Student: The target is acylphosphatase from Enterococcus, a small enzyme that cleaves acyl phosphates. Which surface does the antibody cover?
Its sequence: MSQAVVKYRMNVAGVVQGVGFRYMTKILADELGINGTVKNEMDGSVTIEAVGNYQDMSLFIERVKASPAPYGRVDKFQIEKDTTIPDYTKFKVTY
The starting heavy and light chains: VH: QVQLVQSGAEVKKPGSSVKVSCKASGYTDDVKTYNWVRQAPGQGLEWMGRIITVLDGADYNGKFKGRVTITADKSTSTAYMELSSLRSEDTAVYYCARNDDRLRGAAYWGQGTLVTVSS VL: DIVMTQTPLSLPVTPGEPASISCRSSKSLVDSNGIRYLYWYLQKPGQSPQLLIYQASKRASGVPDRFSGSGSGTDFTLKISRVEAEDVGVYYCAQGLGYPITFGGGTKVEIK

Structure prediction before any mutation:
């Protein structure tokens, strides 16, 4: 049985730009089957839109908080459910 | 320092339910993962499930066939595990354990709650 | 489920000597970013488990440097370079890659 789809918007701050964070977030998302986007923000943060089943999303959230990039560091993590996120079929780095 | 204090030992009859609480103090951030792990006498560790406090719902070990319900109350910083339809093989010490984000694993453990199921 | 096989089951040791514990998983515990989701816990007599090693080789805060972890893929090792009396207890490996989270069967370390 497929699980219900959940949608979350995340914003992460810390050492998250210039350290491969977006690229390694995409690798993580592809491995877990999470669709969505990851984007650098002008204020130095990173915004993620994520779509997937609950169990995959749970793993994704934990691993993003721990930083998927070895030289990255997440100091602040904000997350909210957002049903307006499109039904993405891939995970992409956006600009 | 994060501390996890669990509710006290319980003696239950087969077929009943038990609800174990786990109160956290010393918070480092607002998104918390609580795991529940049990240990039958003389046996190893068995993961029962977990909750991430900002998500609706929890993840469960399917071996419990829906007998486990894990919840959290953010206002009291307390997580709960309820195990229903108790059997004698459910006699165990029940631990709550909270993740440290940077370690990607359960770094903080409660003292354990002995639940004895006897007829 | 990812099966975790731990050897030996029992490990009597003499204080001051090294000890080595093996953990094998039924599936690689390394993700696409190279993170190894393998953990070691020590449960001292009468106590809750405590985290010793995370991500296969990193020591948790306050863990003495006589403890070291190594390995990748499906084979992992915990070493204690010189066993001390306070190191007695049951050691468990665990994986954090997938659900359900699973533990090895434990290795009881005792002073002989």

Tutor: It covers a face built from two helices and the strands beside them. The first helix offers M24, I27, L28 and E31. The second runs from Y54 to K65, mixing greasy residues (L59, I61) with charged ones (E62, R63, K65). The strands add Y8, F77, I79 and K81. The heavy chain covers the second helix and the strands, while the light chain reaches the first helix and the near side of the second. Antibody residues are numbered straight along each chain. Everything here, structures and binding outcomes alike, is a computer prediction; nothing has been measured.

Student: The first variant makes two changes, heavy L55→D and heavy N99→I. What do the old residues do?

Tutor: Heavy L55, in CDR-H2, packs against the target's Y8, Y54, S58 and I61. Heavy N99, in CDR-H3, hydrogen-bonds to E62. The variant is predicted to bind far worse than the starting design, which stays the reference. The model settles on no trustworthy pose, so there are no new contacts to read. A likely factor is the charged aspartate in a partly greasy spot, but the two changes aren't separated.

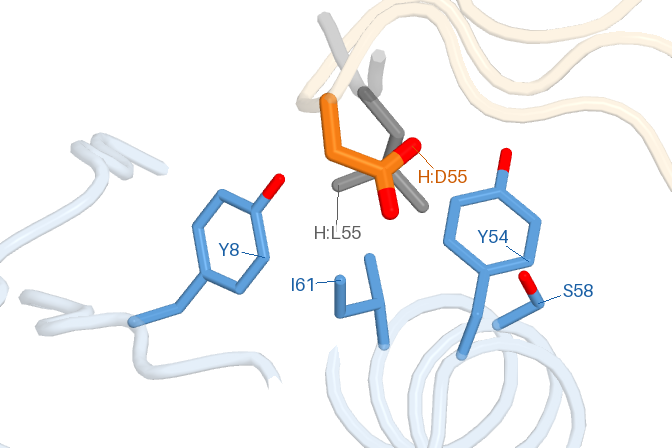
Close-up of heavy L55→D laid onto the earlier design's pose, near target residues Y8, Y54, S58 and I61, with the old side chain gray, the new one orange and the target blue. Only one of the repeated predictions is pictured each time, with dashes for its possible hydrogen bonds; a bond that most other predictions lack is treated as absent in the text.

Student: Next, heavy R50→Y/light G96→Q/light Y99→E, on the same reference.

Tutor: Heavy R50, in CDR-H2, forms a salt bridge with the target's E62 and packs on S58. In CDR-L3, light G96 gives a backbone hydrogen bond to R63, and light Y99 lies against L59. Predicted affinity falls sharply, and the reference holds. Again the predicted complex is too uncertain to show what replaces those contacts. Losing arginine's positive charge opposite E62 may contribute, though any of the three changes could be responsible.

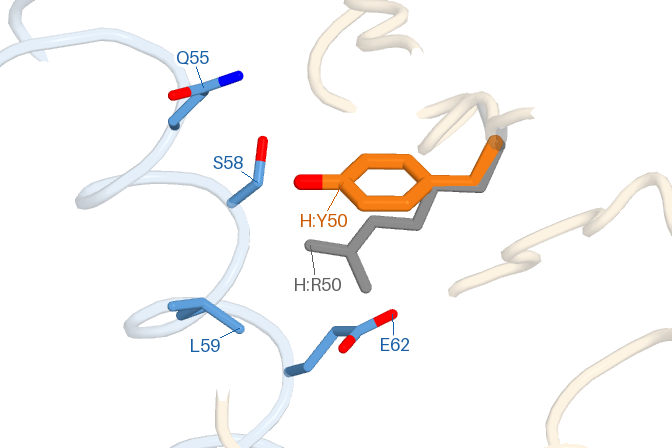
Close-up of heavy R50→Y laid onto the earlier design's pose, with target residues Q55, S58, L59 and E62.

Student: Then heavy D56→P/light D31→N. Is either aspartate doing useful work?

Tutor: Heavy D56, in CDR-H2, makes a salt bridge with the target's K81. Light D31, in CDR-L1, sits close to E31, a residue of like charge, so it looks like the more expendable of the two. The pair underperforms the reference by a wide margin in silico and isn't kept. No reliable pose emerges. Proline can't replace the charge facing K81, which probably hurts, but this variant can't say how much each change matters.

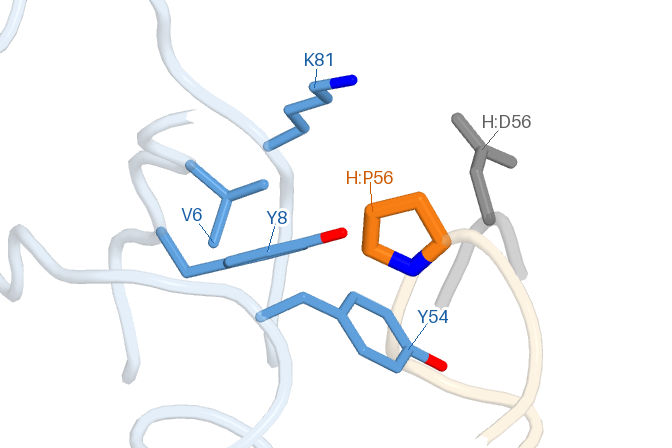
Close-up of heavy D56→P laid onto the earlier design's pose, with target residues V6, Y8, Y54 and K81.

Student: What about heavy D29→A/heavy I52→T/heavy R104→Q?

Tutor: Heavy D29, in CDR-H1, has a salt bridge with the target's K65. Heavy I52, in CDR-H2, packs on S58 and E62. Heavy R104, in CDR-H3, packs on A66 and hydrogen-bonds through its side chain to the backbone of A66 and S67. The triple is predicted to weaken binding greatly, leaving the reference unchanged. The model can't place the complex with confidence. Two charges disappear and a greasy side chain becomes smaller and more polar; any of these could plausibly matter.

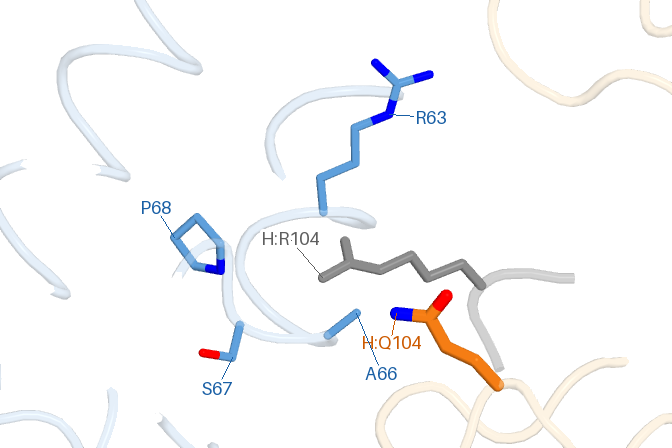
Close-up of heavy R104→Q laid onto the earlier design's pose, with target residues R63, A66, S67 and P68.

Student: Now a single change, heavy V31→W.

Tutor: Heavy V31, in CDR-H1, packs on the target's K65 and F77, and its backbone hydrogen-bonds to K65. Predicted affinity stays about level, so the reference keeps its valine. Tryptophan still covers K65 and F77 and also reaches I61, but the backbone hydrogen bond is gone. The extra greasy contact and the lost bond may roughly cancel.

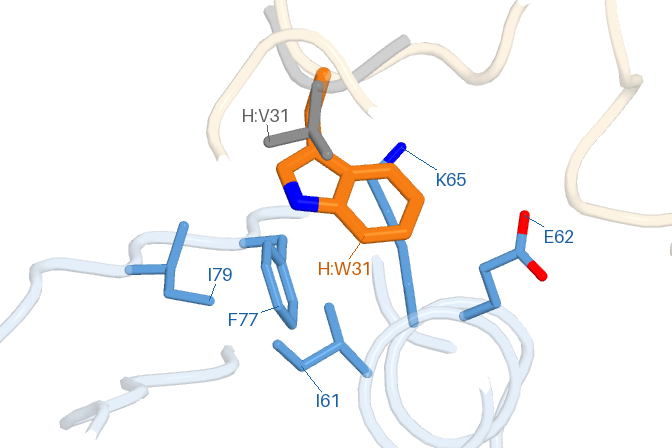
Close-up of heavy V31→W, with target residues I61, E62, K65, F77 and I79.

Student: Heavy I52→H/light Y37→Q/light G96→W comes next.

Tutor: Heavy I52 still packs on the target's S58 and E62. Light Y37, in CDR-L1, packs on R63 and hydrogen-bonds to it, and light G96 bonds to the same residue through its backbone. This variant does far worse than the reference in silico and is dropped. No dependable interface is predicted. Two of the changes fall beside R63, so that region may be disturbed, but the cause remains open.

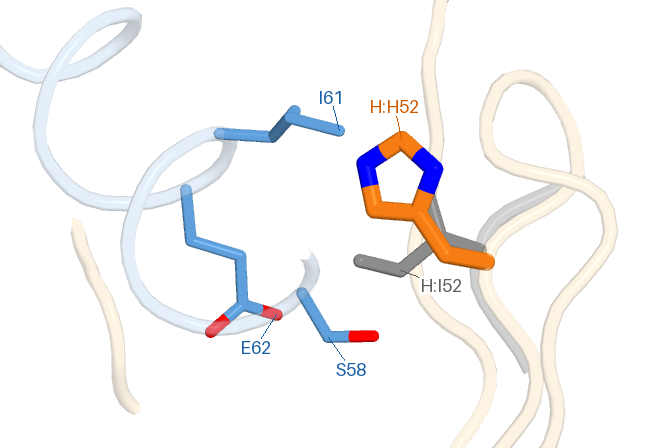
Close-up of heavy I52→H laid onto the earlier design's pose, with target residues S58, I61 and E62.

Student: And light N33→G/light Y99→W?

Tutor: Light N33, in CDR-L1, packs on the target's M24 and hydrogen-bonds to its backbone. Light Y99 packs on L59. The pair is predicted to bind much worse, and the reference stands. The new contacts can't be read with any confidence. Glycine has no side chain to cover M24, which is one possible reason; the larger tryptophan is another suspect.

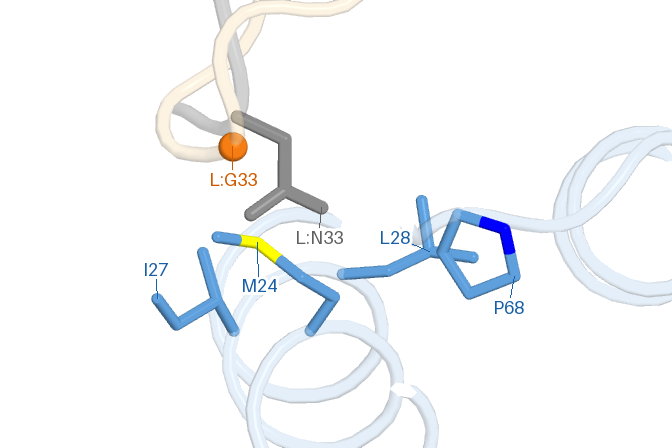
Close-up of light N33→G, with target residues M24, I27, L28 and P68.

Student: Suppose light Y99→L is made alone.

Tutor: The starting tyrosine has that same packing contact with the target's L59. Here the variant outperforms the reference in silico, so light L99 is carried forward. Leucine keeps L59 and adds Q55. Elsewhere, heavy R50 gains a hydrogen bond to S58, while heavy T33 loses one to E62 and light Y37 loses one to R63. A compact, greasy side chain probably suits L59 well.

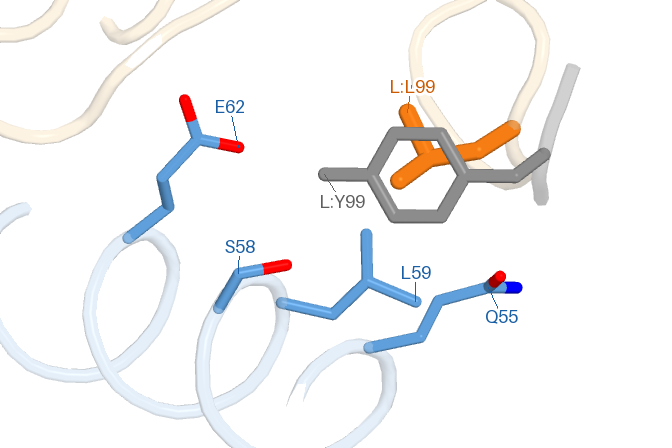
Close-up of light Y99→L, with target residues Q55, S58, L59 and E62.

Student: On that new reference, light D31→N is tried by itself.

Tutor: Light D31 is the aspartate near the target's E31, where two negative charges should repel. Even so, removing the charge is predicted to weaken binding severely, and the aspartate stays. The model gives no firm pose for the asparagine version. The listed contacts don't explain this result.

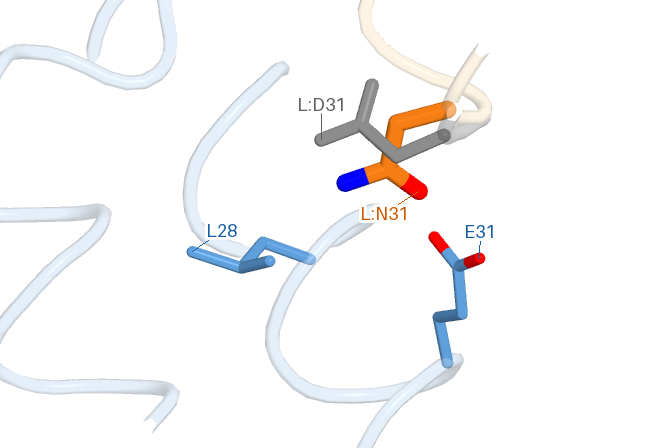
Close-up of light D31→N, with target residues L28 and E31.

Student: Next is a triple: heavy I52→L/heavy R104→K/light N33→L.

Tutor: In the current reference, heavy I52 packs on the target's S58 and heavy R104 on A66. Light N33 packs on M24 and I27, and its side chain hydrogen-bonds to the backbone of M24 and P68. The triple is predicted to bind better, and all three changes join the reference. Heavy L52 now touches I61 as well as S58, and light L33 packs on M24, I27 and P68. Heavy K104 has no steady contact. The hydrogen bonds from heavy T33 to E62 and from light Y37 to R63 return. Added greasy contact is a reasonable explanation, but the gain can't be assigned to one change.

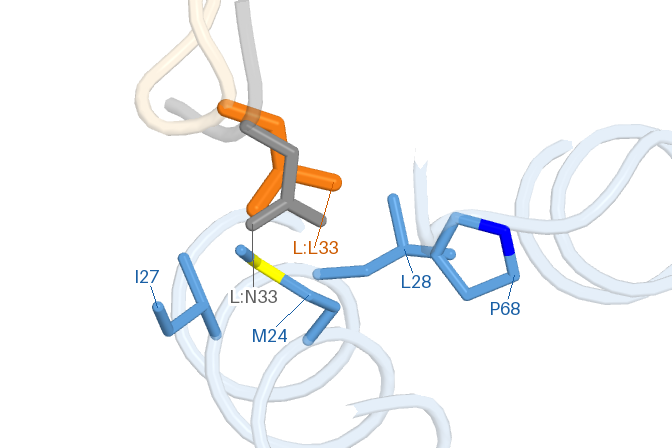
Close-up of light N33→L, with target residues M24, I27, L28 and P68.

Student: Heavy D56→S, alone this time?

Tutor: Heavy D56 holds its salt bridge with the target's K81. Predicted affinity drops steeply, so the aspartate remains in the reference. The serine version yields no pose worth interpreting. Serine is polar but uncharged, so it can't form that salt bridge, which is the likeliest reason.

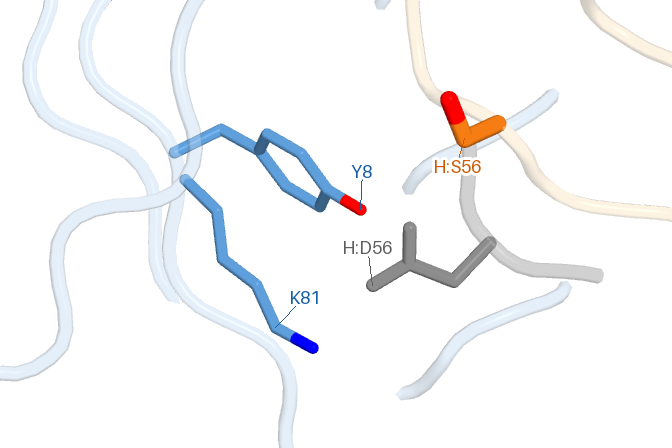
Close-up of heavy D56→S laid onto the earlier design's pose, with target residues Y8 and K81.

Student: Then heavy T33→I/light L97→Y.

Tutor: Heavy T33, in CDR-H1, hydrogen-bonds to the target's E62. Light L97, in CDR-L3, bonds to R63 through its backbone. Together the changes are predicted to strengthen binding, and both are kept. Heavy I33 packs on E62 instead of bonding to it. Light Y97 keeps the backbone bond and adds a hydrogen bond to E31. Heavy D30 now packs on F77 and bonds to its backbone, while light Y37 loses its bond to R63. The tyrosine's new polar contact may help, but the pair is untested as singles.

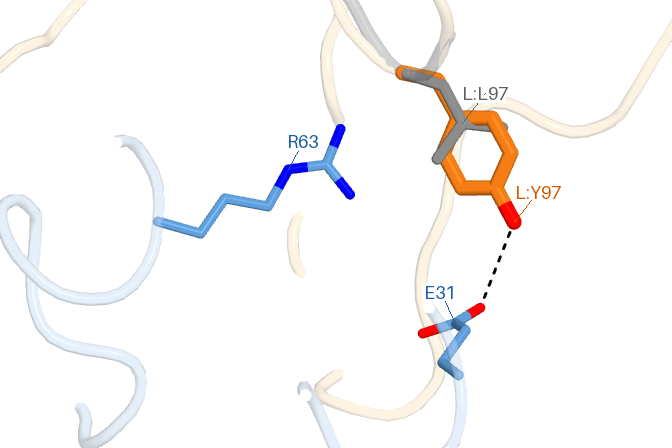
Close-up of light L97→Y, with target residues E31 and R63.

Student: Heavy L55→M swaps one greasy side chain for another.

Tutor: Heavy L55 has kept its packing on the target's Y8, Y54, S58 and I61. The variant performs on a par with the reference in silico, so leucine stays. Methionine holds all four contacts and adds M57. Heavy N99 regains a bond to E62, light Y37 regains one to R63, and heavy L103 packs on A66. Similar size and greasiness probably explain the near tie; the extra contacts bring no predicted gain.

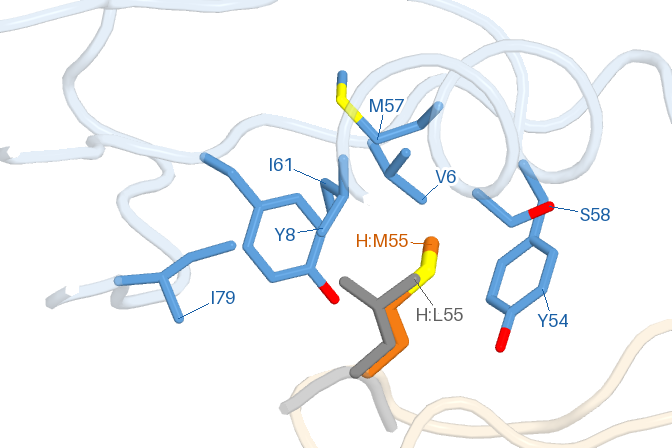
Close-up of heavy L55→M, with target residues V6, Y8, Y54, M57, S58, I61 and I79.

Student: And heavy L52→Y?

Tutor: Heavy L52 packs on the target's S58 and I61. The tyrosine variant is predicted to bind far worse, and the reference keeps leucine. Tyrosine still touches S58 and gains a hydrogen bond to E62, but it loses I61. Heavy D30 also loses its contacts with F77, though heavy L103 gains A66 and light Y37 bonds to R63 again. The new polar contact apparently doesn't make up for the lost greasy one.

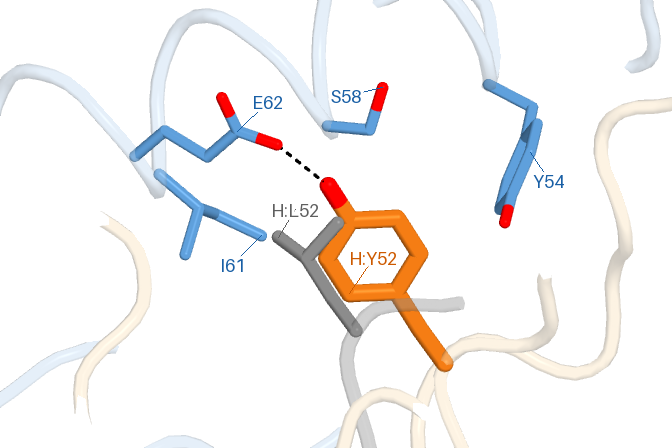
Close-up of heavy L52→Y, with target residues Y54, S58, I61 and E62.

Student: Heavy L55→Y/heavy D59→Q/light G98→N?

Tutor: Heavy L55 packs as before. Heavy D59, in CDR-H2, packs on the target's Y54 and hydrogen-bonds to S58, while light G98 hardly meets R63. The triple falls far below the reference in silico and is rejected. Its pose is too uncertain to interpret. Tyrosine's bulk at position 55 and the loss of aspartate's charge are both possible causes.

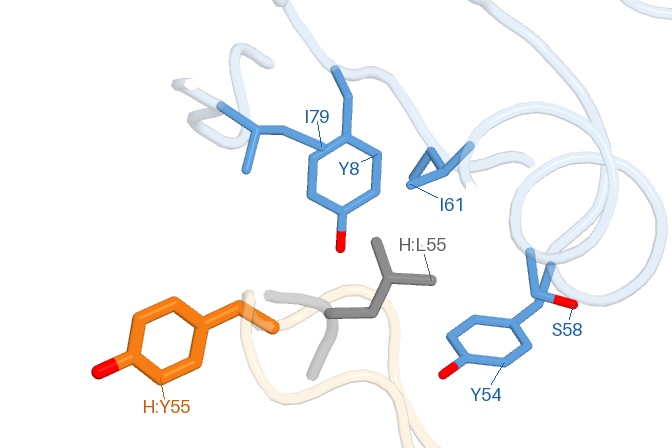
Close-up of heavy L55→Y laid onto the earlier design's pose, with target residues Y8, Y54, S58, I61 and I79.

Student: So which design comes out best overall?

Tutor: The one carrying heavy T33→I/I52→L/R104→K and light N33→L/L97→Y/Y99→L. It is predicted to bind far better than the starting design.
The final heavy and light chains: VH: QVQLVQSGAEVKKPGSSVKVSCKASGYTDDVKIYNWVRQAPGQGLEWMGRILTVLDGADYNGKFKGRVTITADKSTSTAYMELSSLRSEDTAVYYCARNDDRLKGAAYWGQGTLVTVSS VL: DIVMTQTPLSLPVTPGEPASISCRSSKSLVDSLGIRYLYWYLQKPGQSPQLLIYQASKRASGVPDRFSGSGSGTDFTLKISRVEAEDVGVYYCAQGYGLPITFGGGTKVEIK

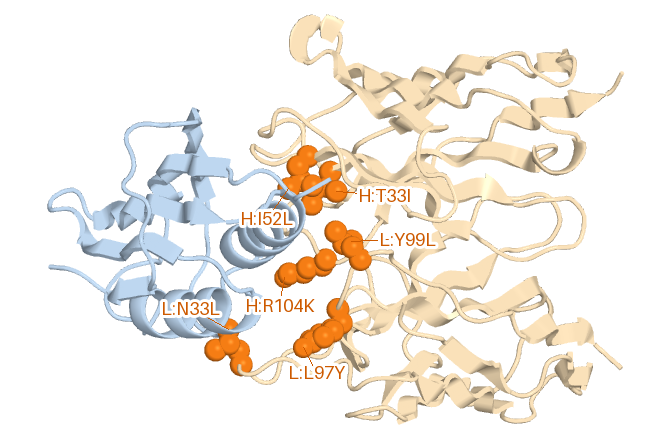
The whole final complex, with the target pale blue, the binder pale orange and the side chains that differ from the start shown as orange spheres.

Student: What does this target want from a binder?

Tutor: The predictions favor greasy side chains of moderate size where the helices are greasy. Heavy 55 wants leucine, with methionine about equal, against Y8, Y54 and I61; aspartate and tyrosine appear only in failed combinations. Heavy 52 favors leucine over tyrosine, which fails alone. Light 99 favors leucine against L59, the clearest single gain. Leucine at light 33 fits M24 and I27, though it arrives in a group.

Charge matters at the edges. Keep aspartate at heavy 56 for K81, since serine alone fails badly. Heavy D29 facing K65 and heavy R50 facing E62 look worth keeping, but they are only tested alongside other changes. Keep light D31 too, even though its contacts don't say why. Tyrosine at light 97 can reach E31, and isoleucine at heavy 33 can pack on E62, but they come as a pair, so their separate value is unknown. Heavy 31 accepts valine or tryptophan about equally.

Avoid putting charge into the greasy patches, removing the aspartate that meets K81, or assuming that a new hydrogen bond will pay for lost packing. Be cautious around light G96 and Y37 beside R63, where the changes tried all sit in failed combinations.